# Fitting a nanobody to a palmitoyl-protein hydrolase

The nanobody covers a surface of this arthropod palmitoyl-protein hydrolase made mostly of loops, where hydrophobic side chains lie beside polar groups and neighbouring helices. The structures and binding changes described here all come from computer modelling, not measurement.

Target: MAPGSNNVVIDAKDGNHTATIIFLHGLGDTGHGWAETFAAIKPSYCKLICPTAPAQPVTLNAGMIMPSWFDLMTLTHNGPEDAEGIAKASQSIIKIIEEEMSKHNIPAERILLGGFSQGGALSLHTGLRYSKPLAGILAFSCWLPLHKDYPDAFVQGNKEVPVLQCHGEADPLVPKMWGNMTADILKGFLKTFEFKVYRGMGHSSCNEELRDAAAFISKSLPPL

Starting binder: EVQLVESGGGLVQAGGSLRLSCAASGFTGRIISAYWYRQAPGKEREWVAAILGESVTFYADSVKGRFTISRDNSKNTVYLQMNSLKPEDTAVYYCNVDYKGEDGPRRNYWGQGTQVTVSS

Folding the sequences together gives this model.
């Protein structure tokens, strides 16, 4: 039996698969959480993969077992981080990326990685350290994990990767200040970077954010 | 049309309890996450509690240990159990819900608010 095998895959239309979007959910969610949202905004030639994190105990929630990419100890910027768990989760996302390249012939430059909250953090960690140029990174309501490793951890081969970072001004769980701090670090080394803040949005999403994400996807993954 | 209606507010003496409900009508999908906020007269709206998915909960420090957020999916309802109430808890309480319809993207909705008054 394979718990956590509830990965959601939405194929490109009519077999015209020329790009892939990978979108990572937040703590306690599954691949189903964002799949229909991104299915509605993706180009027809993009395959969408929404993996589900393995179930594991989460320290912040008294060890309760739930889908989680890595352990969360605190909701504080300077709190301890699960570096080993983040690295392990990152390798599992890299495996998905490399399977798209080897099995489906989608080059790294046609793969866009994104996520929400914990999944957004993992997307930044993975994408900024990946050895090949990705089409882009889409980071919703998140932070940069292991931020003191940067800029040194940023991989030269991916120096042109475009990044769109989105954050709710009223986010009570991942405060906008964490988004600001992340953006300040990313500006220091990214060539193509945009940080957008949505007034009235909490730890959530809104139509304006999704329109901006759709525009970013279209620009980063143009039709062939 | 989706509407959120809070209920269960009222006047209660300090030390008492109230249970707030936030019921969704016009929904054909599911609640993904939910939040309670409150706003006292002359103050900014502040976050109180969150439930993400089925069971991941968070609380503001001012209510931790006294308030419990929960949900009942069969009724499309979110609750806030408020125990050991203090005069400082006096406010209009609002629910805020991320909702996913059967055929659409996630959307966020606010309720209209319910008054809680705690007398000393």
């Amino acid at each position: 039996m394979a718990p956590g095998s509830n990965n959601v895959v939405i194929d490109a239309k009519d077999g015209n698969h020329t790009a892939t979007i990978i979108f990572l959910h937040g703590l306690g969610d599954t691949g189903h959480g964002w799949a229909e949202t991104f299915a509605a905004i993706k180009p027809s030639y993009c395959k969408l993969i929404c993996p589900t994190a393995p179930a594991q105990p989460v320290t912040l929630n008294a060890g309760m077992i739930m889908p989680s990419w890595f352990d969360l100890m605190t909701l504080t910027h300077n709190g301890p981080e699960d570096a080993e768990g983040i690295a392990k989760a990152s390798q599992s996302i890299i495996k998905i990326i490399e399977e798209e390249m080897s099995k489906h012939n989608i080059p790294a430059e046609r793969i866009l990685l994104g996520g929400f909250s914990q999944g957004g953090a993992l997307s930044l960690h993975t994408g900024l350290r990946y050895s090949k140029p990705l089409a882009g990174i889409l980071a919703f309501s998140c932070w940069l994990p292991l931020h003191k490793d940067y800029p040194d951890a940023f991989v030269q081969g991916n120096k042109e990767v475009p990044v769109l970072q989105c954050h709710g001004e009223a986010d009570p769980l991942v405060p906008k200040m964490w988004g600001n701090m992340t953006a300040d670090i990313l500006k220091g080394f990214l060539k193509t970077f945009e940080f957008k803040v949505y007034r009235g949005m909490g730890h959530s999403s809104c139509n304006e954010e999704l329109r901006d994400a759709a525009a970013f996807i279209s620009k980063s993954l143009p039709p062939l | 049309e989706v509407q959120l209606v809070e209920s269960g507010g009222g006047l209660v003496q300090a030390g008492g309890s109230l249970r707030l409900s936030c019921a969704a009508s016009g929904f054909t999908g599911r609640i993904i996450s939910a939040y309670w906020y409150r706003q006292a007269p002359g103050k900014e709206r502040e976050w109180v509690a969150a439930i993400l998915g089925e069971s991941v909960t968070f609380y503001a420090d001012s209510v931790k240990g006294r308030f419990t957020i929960s949900r009942d999916n069969s009724k499309n309802t979110v609750y806030l159990q408020m125990n050991s109430l203090k005069p400082e808890d006096t406010a209009v309480y609002y629910c805020n819900v991320d909702y996913k319809g059967e055929d659409g993207p996630r959307r966020n909705y606010w309720g209209q608010g319910t008054q809680v008054t705690v007398s000393s």

Numbering runs sequentially along each chain, with no antibody scheme. Each round modifies the baseline, the best design so far, and is compared with it.

## The target's loops and the residues facing them

Q: What follows from changing binder serine 55 to arginine and glycine 101 to serine?

A: Predicted stability is essentially unchanged, so the baseline stays. In CDR2, Ser55 only grazes target Met64, whereas Arg55 rests against it and hydrogen-bonds to the target's Ile65 backbone. In CDR3, position 101 loses a faint touch on target Glu36. The added contacts bring no evident net benefit.

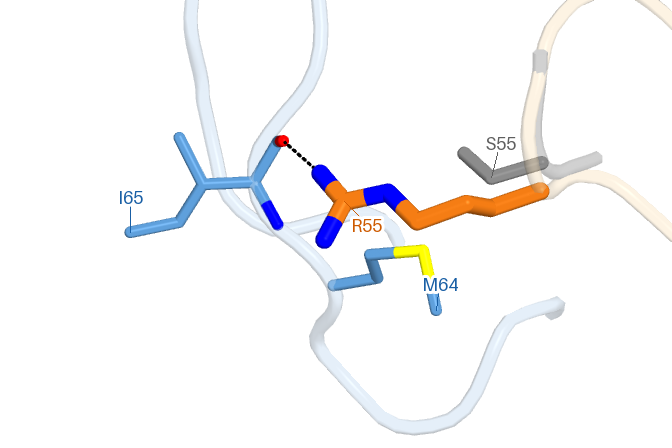
Serine 55 (gray) to arginine (orange), with target Met64 and Ile65 (blue). Dashes in these pictures mark polar contacts in a single prediction; the text counts only contacts that most of the models share.

Q: How about binder tyrosine 35 to leucine, leucine 52 to aspartate and glycine 101 to methionine?

A: The trio is predicted to destabilize the complex greatly and is dropped. No reliable pose emerges. Leucine cannot reproduce the hydrogen bond from Tyr35, in CDR1, to the target's His203 backbone, and aspartate puts charge where Leu52 meets hydrophobic target Leu173. Either could be costly.

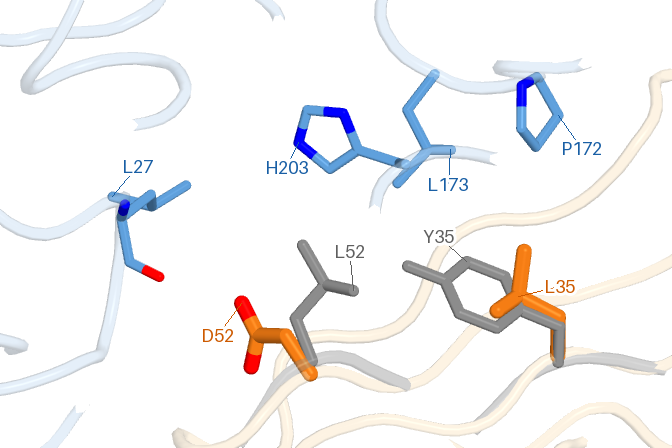
Leucine 52 to aspartate and tyrosine 35 to leucine, overlaid on the earlier pose, with target Leu27, Pro172, Leu173 and His203.

Q: What comes of binder valine 56 to glutamine and aspartate 98 to leucine?

A: A large destabilization is predicted, and the baseline stands. The variant cannot be placed with confidence. Val56 lies against target Leu27 and Met66, while Asp98 hydrogen-bonds to target Ser204, so swapping polar and nonpolar character plausibly mismatches both sites.

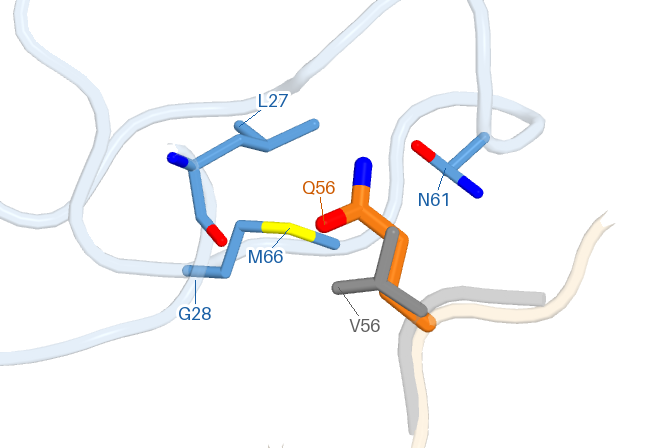
Valine 56 to glutamine, overlaid on the earlier pose, with target Leu27, Gly28, Asn61 and Met66.

Q: And binder arginine 30 to asparagine, tyrosine 35 to leucine and aspartate 98 to leucine?

A: These too are predicted to destabilize the complex severely, and none is kept. The new contacts are uncertain. Arg30 merely brushes target His32, so losing the hydrogen bonds to target His203 and Ser204 seems the likelier cause.

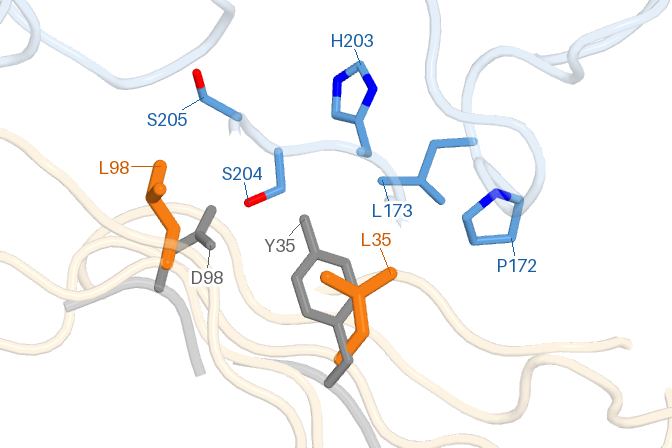
Tyrosine 35 and aspartate 98 to leucine, with target Pro172, Leu173, His203, Ser204 and Ser205.

Q: How does the binder fare with leucine 52 to alanine and serine 55 to aspartate?

A: The modelled complex is far less stable, so the pair is discarded. Without a dependable pose, one can only infer that alanine falls short of target Leu173, or that aspartate sits poorly near target Met64.

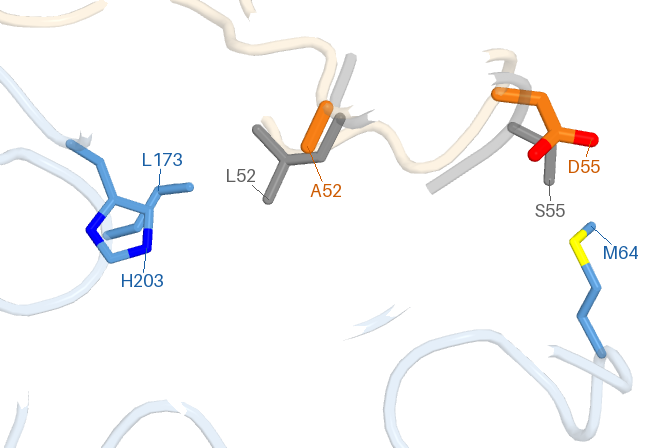
Leucine 52 to alanine and serine 55 to aspartate, with target Met64, Leu173 and His203.

Q: What about binder phenylalanine 58 to isoleucine, aspartate 98 to glutamate and arginine 106 to serine?

A: Strong destabilization is again predicted, leaving the starting design as baseline. The variant's placement is unresolved. Phe58 spans target Leu60, Leu75 and Leu173, and Arg106 leans on target Trp34. Smaller side chains probably forfeit packing, while the longer glutamate may misalign with target Ser204.

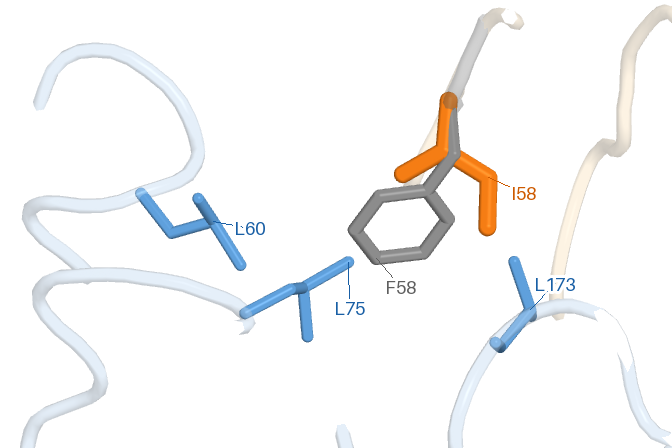
Phenylalanine 58 to isoleucine, overlaid on the earlier pose, with target Leu60, Leu75 and Leu173.

## Around target Asp29 and His203

Q: What results from binder isoleucine 32 to arginine, glycine 53 to proline and arginine 107 to glycine?

A: Together they are predicted to stabilize the complex, and all enter the baseline. Positions 32 and 53, previously without steady contacts, now engage target Asp29, arginine through a salt bridge and proline through packing. Position 107 gives up its hydrogen bond to target Asn207. Elsewhere, binder Tyr35 settles against target Pro172 and Leu173, and binder Tyr37 bonds to the target's Ala170 backbone. Charge pairing may help, but no substitution is tested alone.

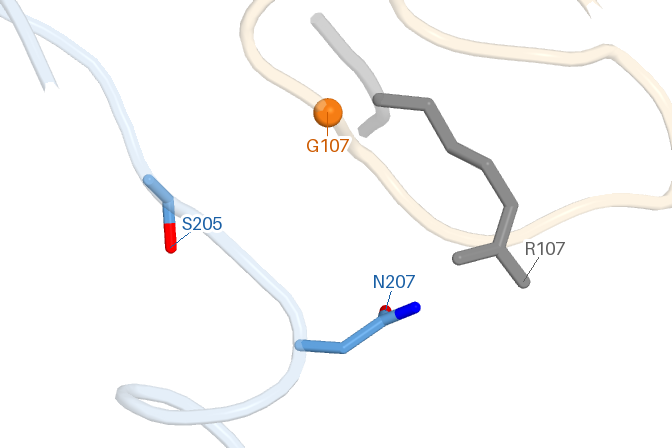
Arginine 107 to glycine, with target Ser205 and Asn207.

Q: How about binder tyrosine 35 to histidine, serine 55 to glycine and proline 105 to arginine?

A: In the prediction, this round probably destabilizes the complex, and it is not adopted. His35 retains target Pro172 and Leu173 but loses both packing and the hydrogen bond with His203, perhaps through shorter reach. Position 55 stays unengaged and 105 still skims target Asn207. New hydrogen bonds from binder Lys100 and Gly104 apparently do not compensate.

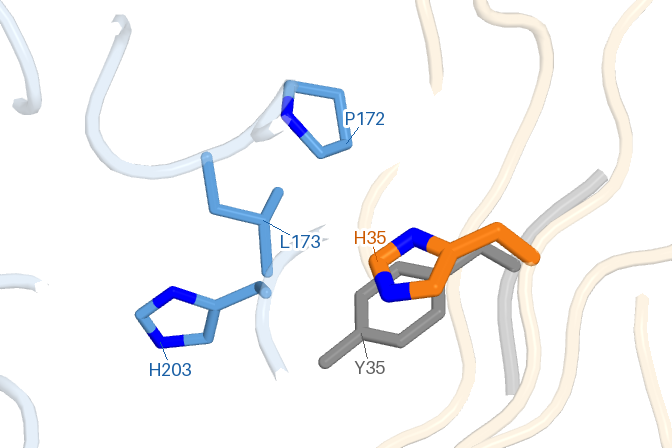
Tyrosine 35 to histidine, with target Pro172, Leu173 and His203.

Q: What do leucine 52 to methionine, glutamate 54 to tryptophan and valine 56 to alanine do for the binder?

A: They are predicted to destabilize the complex, so the baseline holds. Met52 keeps target Leu173, and Trp54 reaches beyond target Gly28 to Leu27, Met64 and Met66. However, Ala56 loses target Met66, binder Trp47 and Ala50 leave target Leu173, and binder Tyr35 stops packing against target His203. These losses may outweigh the gains at position 54 and in CDR3.

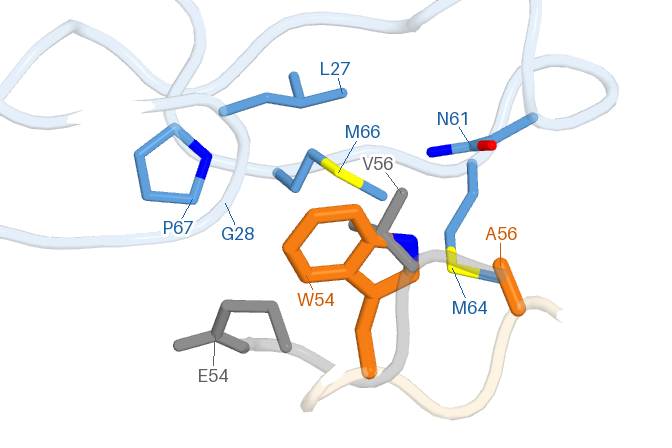
Glutamate 54 to tryptophan and valine 56 to alanine, with target Leu27, Gly28, Asn61, Met64, Met66 and Pro67.

Q: And binder arginine 32 to glutamate, valine 56 to aspartate and arginine 106 to serine?

A: Predicted stability falls sharply, and the set is rejected. No trustworthy pose is found. Glu32 would likely repel target Asp29, Asp56 brings charge beside target Met66, and Ser106 is probably too short to keep arginine's contacts with target Gly33 and Trp34.

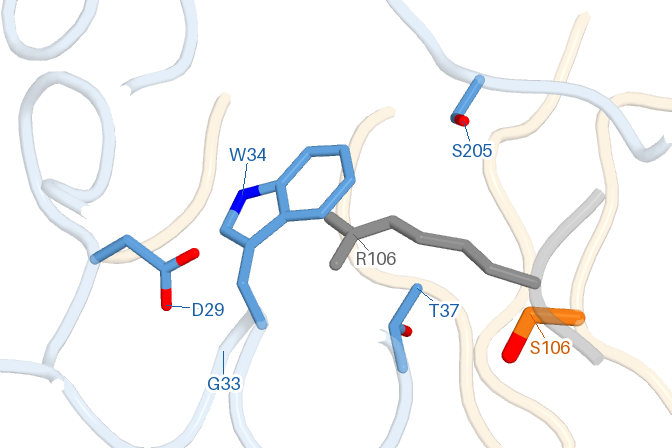
Arginine 106 to serine, overlaid on the earlier pose, with target Asp29, Gly33, Trp34, Thr37 and Ser205.

## The helices beside CDR3

Q: What does binder proline 105 to leucine do alone?

A: It is predicted to stabilize the complex greatly and joins the baseline. Proline only skims target Asn207, while leucine also lightly touches target Ala40, Ile41 and Leu210. Binder Lys100 gains a hydrogen bond to the target's His32 backbone, and the binder's Gly104 backbone gains one to target Thr37. Both bonds also appear in the round with Arg105, so they are an incomplete explanation. Leucine's fit with nonpolar neighbours may make the difference.

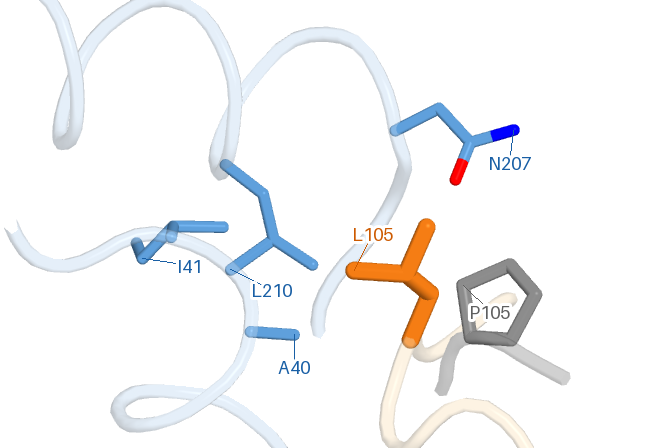
Proline 105 to leucine, with target Ala40, Ile41, Asn207 and Leu210.

## Target Gly28 and its neighbours

Q: What follows from binder glutamate 54 to asparagine and tyrosine 99 to tryptophan?

A: Stabilization is predicted, and both are carried forward. Asn54 turns a marginal contact with target Gly28 into packing, and removes a negative charge that may be unwelcome near target Asp29. Binder Phe58 gains target Leu75, and binder Arg106 gains target Leu210. Position 99 has no lasting target contact before or after, though it could act indirectly.

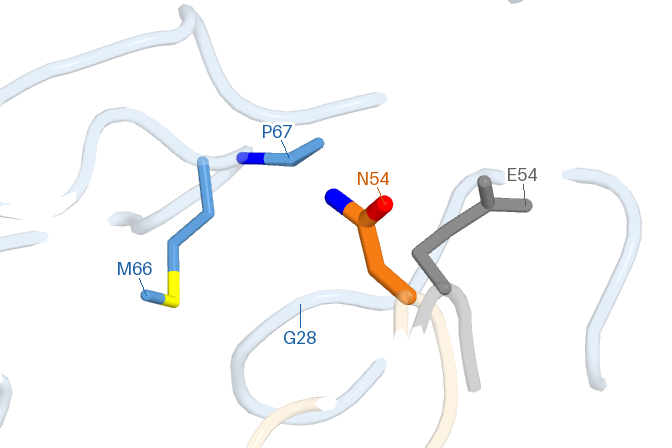
Glutamate 54 to asparagine, with target Gly28, Met66 and Pro67.

Q: How about binder arginine 32 to leucine and proline 53 to leucine?

A: The pair is predicted to destabilize the complex greatly and is dropped. Leu53 still meets target Asp29, but the salt bridge from position 32 vanishes, as do CDR2 contacts with target Leu27, Asn61 and Leu173. The charge pair, proline's rigidity, or both may hold CDR2 in place.

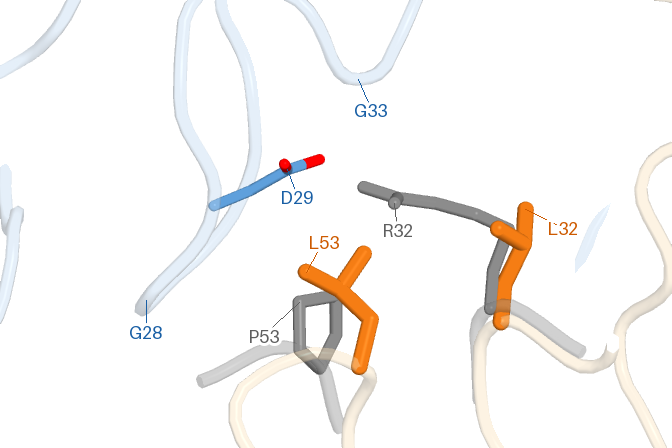
Proline 53 and arginine 32 to leucine, with target Gly28, Asp29 and Gly33.

Q: What comes of binder valine 56 to isoleucine and glycine 104 to serine?

A: The complex is predicted to be destabilized, so the baseline remains. Ile56 keeps target Met66 and adds Gly28, while Ser104 keeps the backbone bond to target Thr37 and adds packing and a hydrogen bond with Glu36. Yet binder Asn54 loses target Gly28, and binder Phe58 loses target Leu27 and Leu75, suggesting that extra bulk displaces neighbours.

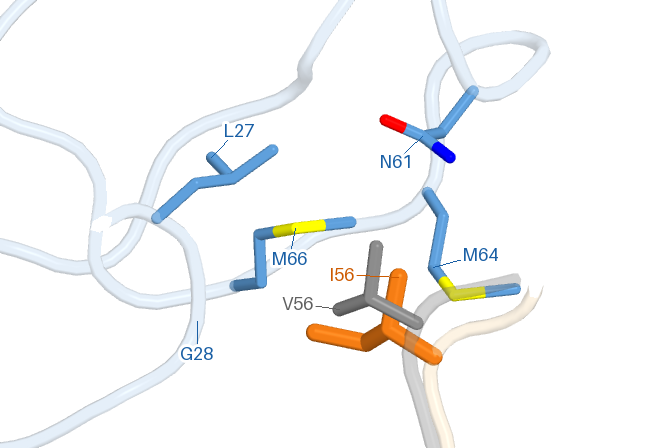
Valine 56 to isoleucine, with target Leu27, Gly28, Asn61, Met64 and Met66.

## The whole interface

The best design, from round twelve, is predicted to form a far more stable complex than the start. Its new residues are Arg32, Pro53, Asn54, Trp99, Leu105 and Gly107.

Final binder: EVQLVESGGGLVQAGGSLRLSCAASGFTGRIRSAYWYRQAPGKEREWVAAILPNSVTFYADSVKGRFTISRDNSKNTVYLQMNSLKPEDTAVYYCNVDWKGEDGLRGNYWGQGTQVTVSS

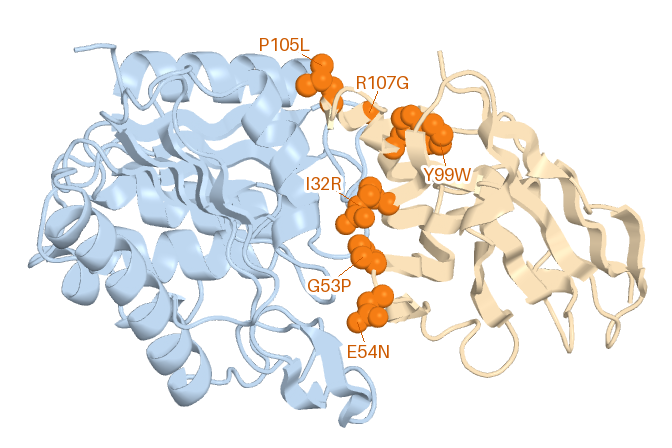
The final complex, with the target pale blue, the binder pale orange and substituted side chains as orange spheres.

The predictions favor hydrophobic binder residues over the target's nonpolar loops: Trp47, Ala50, Leu52 and Phe58 around target Leu173, and Val56 against target Met66. Around these, they favor binder Tyr35 reaching the target's His203 backbone, Asp98 bonding to target Ser204, Arg32 and Lys100 pairing with target Asp29 and Glu36 respectively, Pro53 against target Asp29, and the long Arg106 on target Trp34. Binder Leu105, beside target Leu210, is the only substitution whose benefit is isolated.

Judging from combined substitutions, the predictions disfavor charged or polar side chains at binder positions 52 and 56, resizing Val56, shortening Tyr35 or Arg106, and removing the positive charge at 32. They also disfavor gaining new contacts at the expense of the existing hydrophobic packing.